Mutations in an antibody Fv designed against a Parcubacteria protein

The target was an N-terminal domain-containing protein from the Parcubacteria group.

Target sequence: MKQVKEVLVSPYRGSETTYEMVKEQIEARWGEECAEEFDPHTDAMPFSSWLAQGYVVKKGQKALKSVTFVEVKDENDKVVKKIRQTVNLFHKRQVEKMT

Starting Fv, with heavy (HC) and light (LC) chains each numbered sequentially: VH: EVQLVESGGGLVQPGGSLRLSCAASGFRLSSKAINWVRQAPGKGLEWVGEIKHKRYNYTTHYAESVKGRFTISRDDSKNSLYLQMNSLKTEDTAVYYCARLLYLGYDEDDGKPRLKPWGQGTTVTVSS VL: DIVMTQTPLSLSVTPGQPASISCKSSQSKNAELLEFLLNWVLQKPGQSPQRLIYEASIRDSGVPDRFSGSGSGTDFTLKISRVEAEDVGVYYCMQMLLPKTFGQGTKLEIK

All structures and binding effects described here were computed, not measured in experiments.

1. Status of HC R100N with HC G111L: predicted affinity fell far below that of the starting design, which remained the reference. HC Arg100, in CDR-H3, had formed a salt bridge with target Glu27, whereas HC Gly111 had no steady contact. The candidate could not be placed reliably on the target. Either the lost charge or the replacement of a flexible loop glycine may have been responsible.

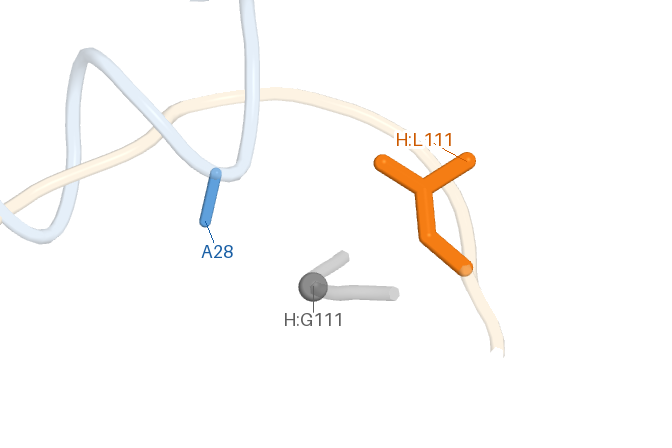
HC G111L near target Ala28, overlaid on the reference pose, with the old residue gray, the new one orange and the target blue. Dashes in these pictures mark polar contacts in a single prediction; the text counts only contacts that most of the models share.

2. For predicted binding, HC R55Y with HC D109S was inconsequential, and the reference stood. In CDR-H2, tyrosine lay against target Tyr19 and Pro40 as arginine had. In CDR-H3, serine gave up the aspartate's salt bridge to target Lys62. The pose shifted, bringing HC Glu50 near the similarly charged target Glu16, yet these changes carried little net cost.

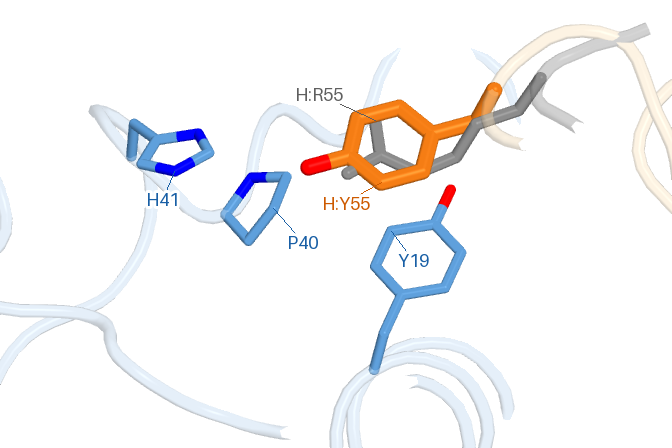
HC R55Y beside target Tyr19, Pro40 and His41.

3. The candidate carrying HC F27I and HC K32R was predicted to bind far worse and was dropped. In CDR-H1, HC Phe27 had only grazed target Glu32, while HC Lys32 had bridged target Glu27 and Glu32. No dependable pose emerged. Since arginine preserved the charge, a poor fit of either new side chain was a plausible cause.

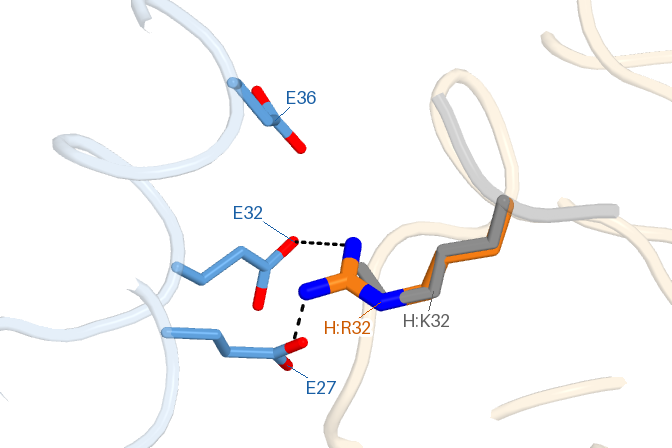
HC K32R with target Glu27, Glu32 and Glu36.

4. Status of HC S30R: predicted affinity improved, and this candidate became the reference. The CDR-H1 serine had made a hydrogen bond to target Glu36. Arginine replaced it with a salt bridge, and the pose shifted. A long, positively charged side chain probably suited this acidic stretch of target helix better than a short, neutral one.

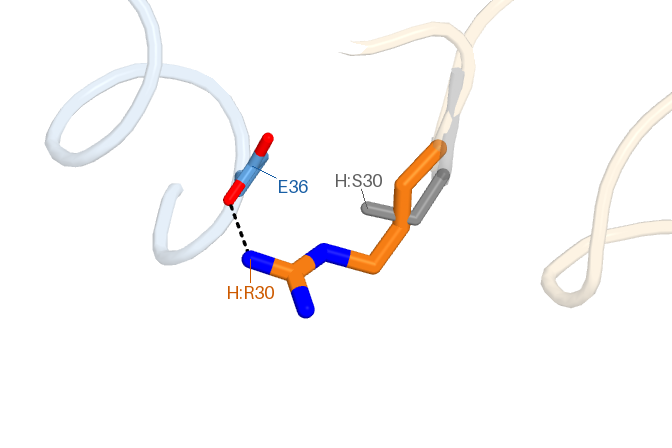
HC S30R next to target Glu36.

5. For modelled binding, HC H53V with HC D109Y was harmful, so neither was kept. Valine could not maintain the CDR-H2 histidine's hydrogen bond to target Glu20, and tyrosine traded the salt bridge with target Lys62 for packing against target Arg29. Among other adjustments, LC Phe36 lost contact with target Thr17 and Met21. The new packing apparently did not repay these losses.

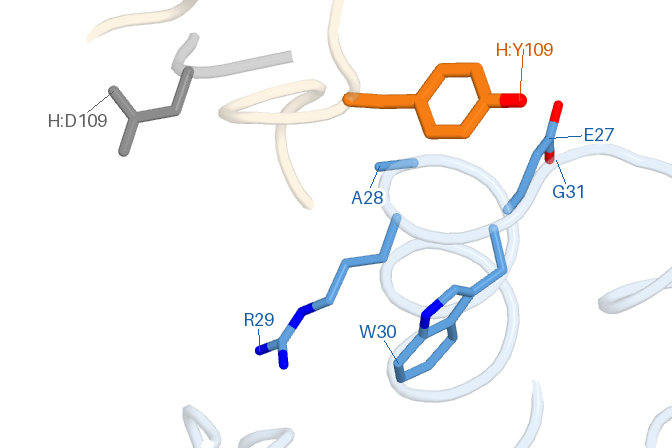
HC D109Y near target Glu27, Ala28 and Arg29, with the earlier binder overlaid on the new pose.

6. With HC S31K and HC L104Y, the Fv was predicted to bind about as before, leaving the reference unchanged. Lysine kept the backbone hydrogen bond to target Lys23 and reached target Glu36, bonding to its backbone. Tyrosine preserved leucine's contacts with target Met21, Glu24 and Gln25 and also touched target Lys65. Both sites seemed to have room for larger residues, but the added contacts brought no net advantage.

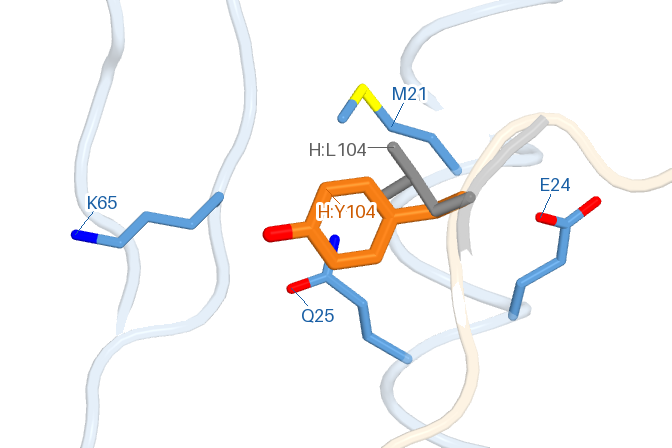
HC L104Y among target Met21, Glu24, Gln25 and Lys65.

7. Status of HC R28N with LC E32L: computed affinity diminished, and the pair was set aside. In CDR-H1, asparagine offered hydrogen bonds where arginine had packed against target Glu32 and formed a salt bridge with target Glu36. In CDR-L1, leucine kept contact with target Phe69 and added target Lys82 and Ile83. Salt bridges from HC Lys32 to target Glu27 and from LC Glu55 to target Arg84 also disappeared, suggesting that lost charge pairing outweighed the extra packing.

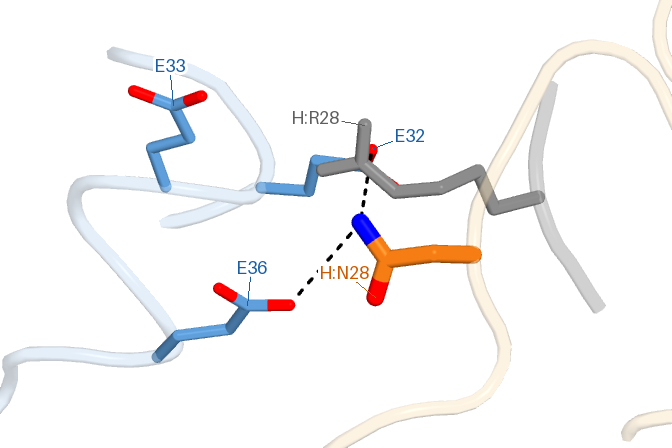
HC R28N alongside target Glu32, Glu33 and Glu36.

8. For predicted binding, HC Y103A was severely harmful, and tyrosine was retained. This CDR-H3 residue had rested on target Thr17, Glu20 and Glu24, with a backbone hydrogen bond to the last. Alanine left no reliable binding pose. As the only mutation, it implied that the large ring helped seat the loop on the target helix.

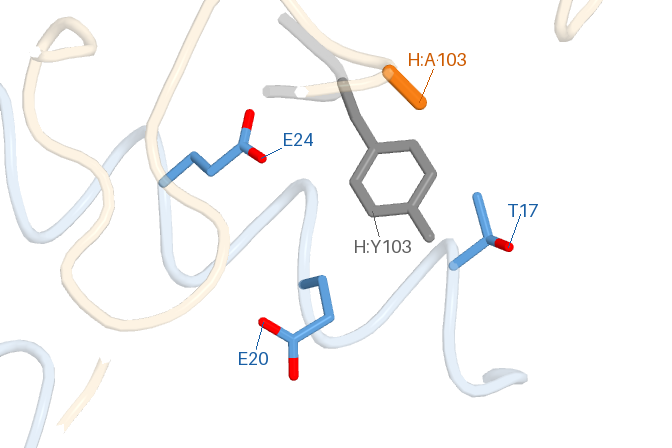
HC Y103A overlaid on the reference pose, with target Thr17, Glu20 and Glu24.

9. The candidate with HC R55M and HC Y106L was expected to bind much like the reference and did not replace it. Methionine kept contact with target Tyr19 and added target Pro40. In CDR-H3, leucine settled against target Glu24 and Glu27, whereas tyrosine had only brushed the surface. HC Arg28 gained a salt bridge to target Glu32, but LC Phe36 lost much of its packing, so gains and losses may have cancelled.

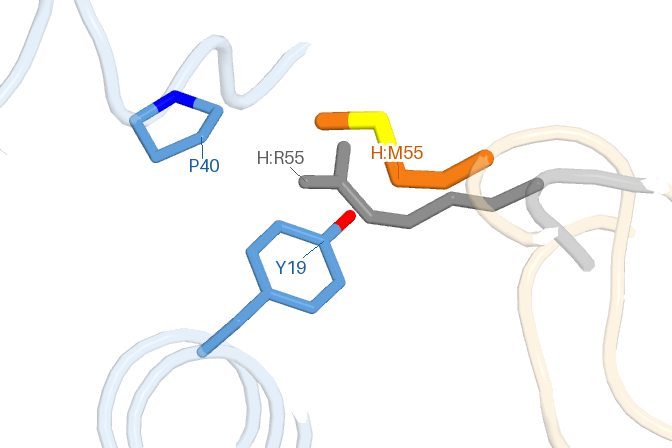
HC R55M with target Tyr19 and Pro40.

10. Status of HC F27T with HC Y103N: predicted affinity dropped sharply, and the reference held. Small polar residues replaced one ring at the edge of target Glu32 and another spanning target Thr17, Glu20 and Glu24. The resulting pose was uncertain. This agreed with the effect of HC Y103A, although HC Thr27 could also have contributed.

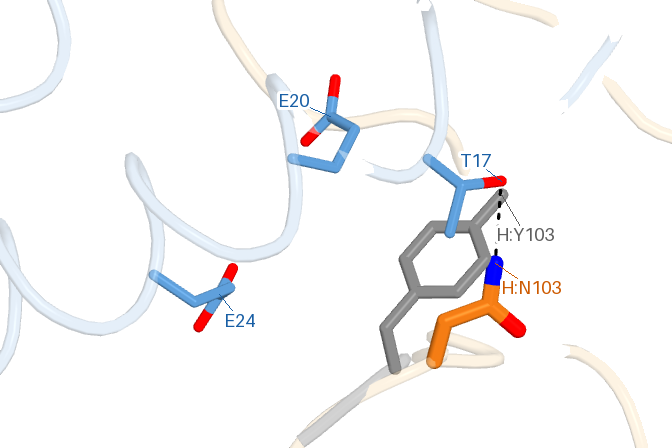
HC Y103N near target Thr17, Glu20 and Glu24.

11. For computed binding, HC F27L with LC F36L was beneficial, and both entered the reference. HC Leu27 made only glancing contact with target Glu27 and Glu32. In CDR-L1, LC Leu36 stayed on target Met21 and Val67 but gave up the ring's contacts with target Thr17 and Phe69, while LC Glu55 gained packing against target Arg84. The smaller residue may have fitted the hydrophobic patch more comfortably, but this candidate could not separate the two mutations.

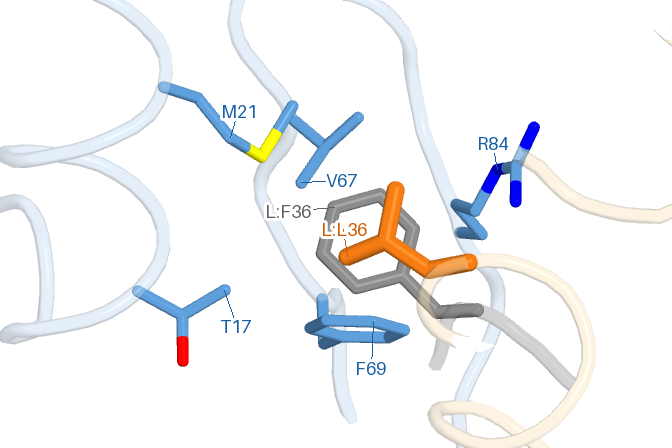
LC F36L among target Thr17, Met21, Val67, Phe69 and Arg84.

12. The HC Y103W variant was predicted to bind worse and was not adopted. Tryptophan kept most of tyrosine's contacts, including the backbone hydrogen bond, but left target Met21 and reached target Glu16. HC Lys52 no longer packed against that glutamate. The larger ring may have crowded its neighbor while giving up a useful hydrophobic contact.

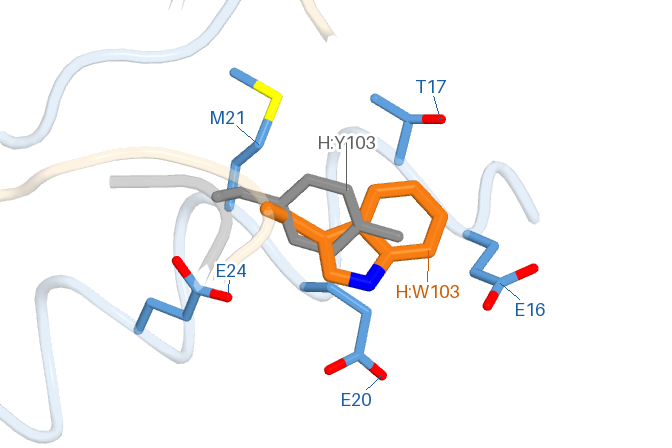
HC Y103W with target Glu16, Thr17, Glu20, Met21 and Glu24.

13. Status of HC R55P with HC Y103F: modelled affinity diminished, and the reference stayed. Proline lost arginine's contact with target Tyr19, whereas phenylalanine reproduced tyrosine's contacts with target Thr17, Glu20, Met21 and Glu24. Some packing was gained elsewhere. Proline's lost contact and constrained backbone offered one explanation, but a role for the missing tyrosine hydroxyl could not be excluded.

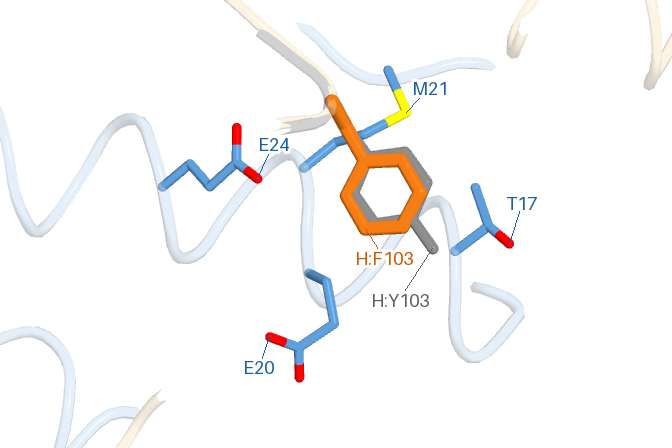
HC Y103F beside target Thr17, Glu20, Met21 and Glu24.

14. For predicted binding, HC I34M made little difference and was not carried forward. Neither residue at this CDR-H1 position touched the target consistently. HC His53 gained a hydrogen bond to target Lys23, while HC Tyr56 lost one to target Glu20 and gained packing against target Tyr19. These indirect changes appeared to balance.

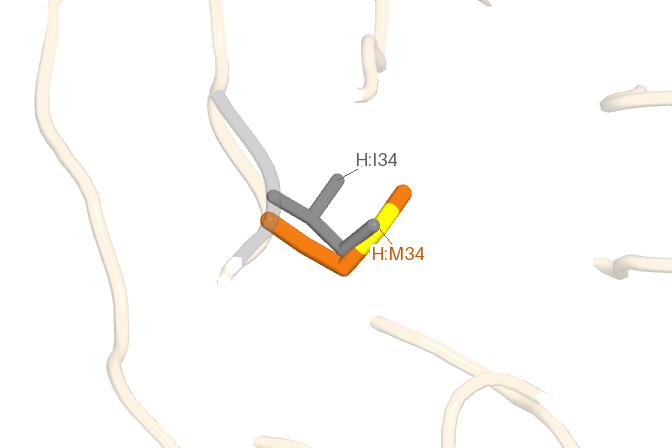
HC I34M, with no target residue close enough to be drawn.

15. With HC S31D and HC H53Y, the Fv was predicted to bind better and became the reference. Aspartate kept the backbone hydrogen bond to target Lys23 and added a salt bridge to it. Tyrosine, like histidine, hydrogen-bonded to target Glu20, but also packed against it and bonded to target Lys23. Together these gains apparently outweighed the aspartate's closeness to acidic target Glu36 and the loss of the bridge from HC Lys32 to target Glu27.

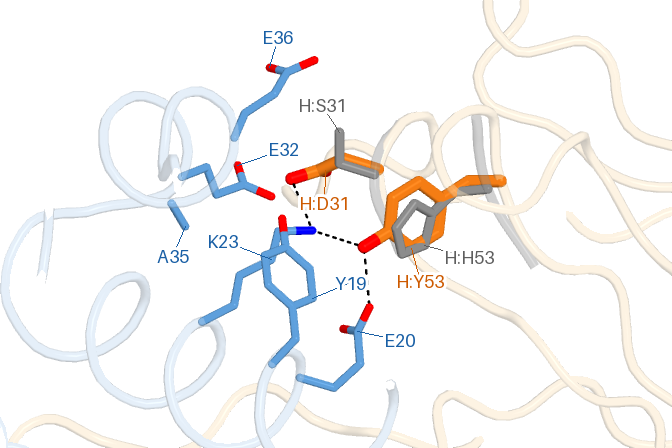
HC S31D and HC H53Y with target residues including Glu20, Lys23 and Glu36.

16. Status of LC L36F: predicted affinity diminished, so leucine stayed. The restored phenylalanine kept contact with target Met21, Val67 and Arg84 and added target Thr17. However, LC Glu32 lost its packing against target Phe69, as did LC Glu55 against target Arg84. This single reversal isolated a preference for leucine in this background, perhaps because the ring hindered the approach of neighboring LC residues.

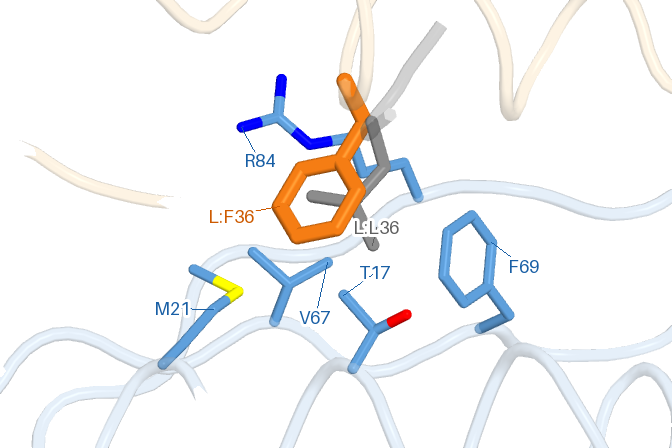
LC L36F with target Thr17, Met21, Val67, Phe69 and Arg84.

17. For modelled binding, HC Y53D with HC L104V was very harmful, and both were discarded. Aspartate lost tyrosine's hydrogen bonds to target Glu20 and Lys23, and valine lost leucine's hold on target Met21, Glu24 and Gln25. The pose shifted, and LC packing against target Val67 and Phe69 was lost as well. Repulsion between aspartate and target Glu20, the shorter reach of valine, or both could have unseated the Fv.

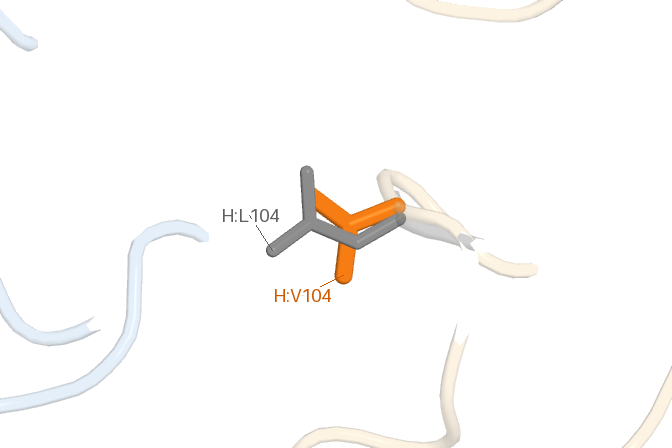
HC L104V, with the earlier binder overlaid on the new pose and no target residue near enough to be drawn.

The best design overall was candidate 15, which carried HC F27L, S30R, S31D and H53Y together with LC F36L. It was predicted to bind far better than the starting Fv, and its interface was modelled with confidence.

Final sequence: VH: EVQLVESGGGLVQPGGSLRLSCAASGLRLRDKAINWVRQAPGKGLEWVGEIKYKRYNYTTHYAESVKGRFTISRDDSKNSLYLQMNSLKTEDTAVYYCARLLYLGYDEDDGKPRLKPWGQGTTVTVSS VL: DIVMTQTPLSLSVTPGQPASISCKSSQSKNAELLELLLNWVLQKPGQSPQRLIYEASIRDSGVPDRFSGSGSGTDFTLKISRVEAEDVGVYYCMQMLLPKTFGQGTKLEIK

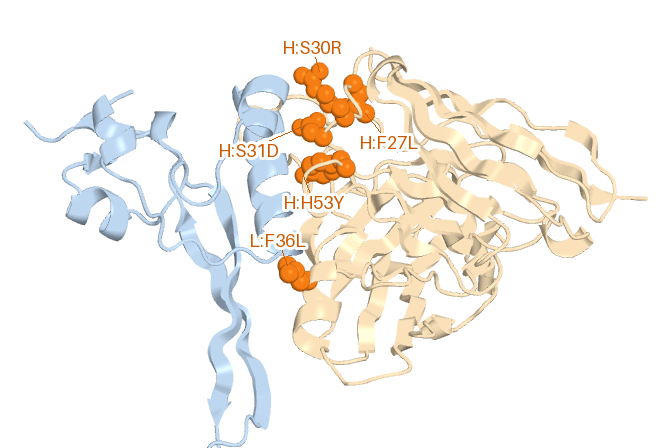
The final complex, with the target pale blue, the binder pale orange and side chains that differ from the start as orange spheres.

The predictions favored a binder that met the target's acidic helices with positive charge. In the final model, HC Arg28, Arg30 and Lys32 engaged the cluster of target Glu32, Glu33 and Glu36, while HC Lys52 paired with target Glu16 and HC Arg100 with target Glu27. Of these, only HC Arg30 was tested alone. Target Lys23 was a local exception, where the favored combination was an acid at HC 31 and a hydrogen-bonding tyrosine at HC 53.

For packing, the predictions favored fit over bulk: tyrosine at HC 103 across the target helix from Thr17 to Glu24, leucine at HC 104 against target Met21 and Gln25, and leucine rather than phenylalanine at LC 36 against target Met21 and Val67. Within paired mutations, they tolerated tyrosine or methionine at HC 55, tyrosine at HC 104, leucine at HC 106 and serine at HC 109.

The predictions argued against a small residue or tryptophan at HC 103. Less directly, because the mutations came in pairs, they also disfavored replacing HC Arg28, Lys32 or Arg100, placing valine or aspartate at HC 53, introducing proline at HC 55, and shortening HC Leu104. New contacts at a mutated site were not enough to predict better binding, and had to be weighed against what the rest of the interface gave up.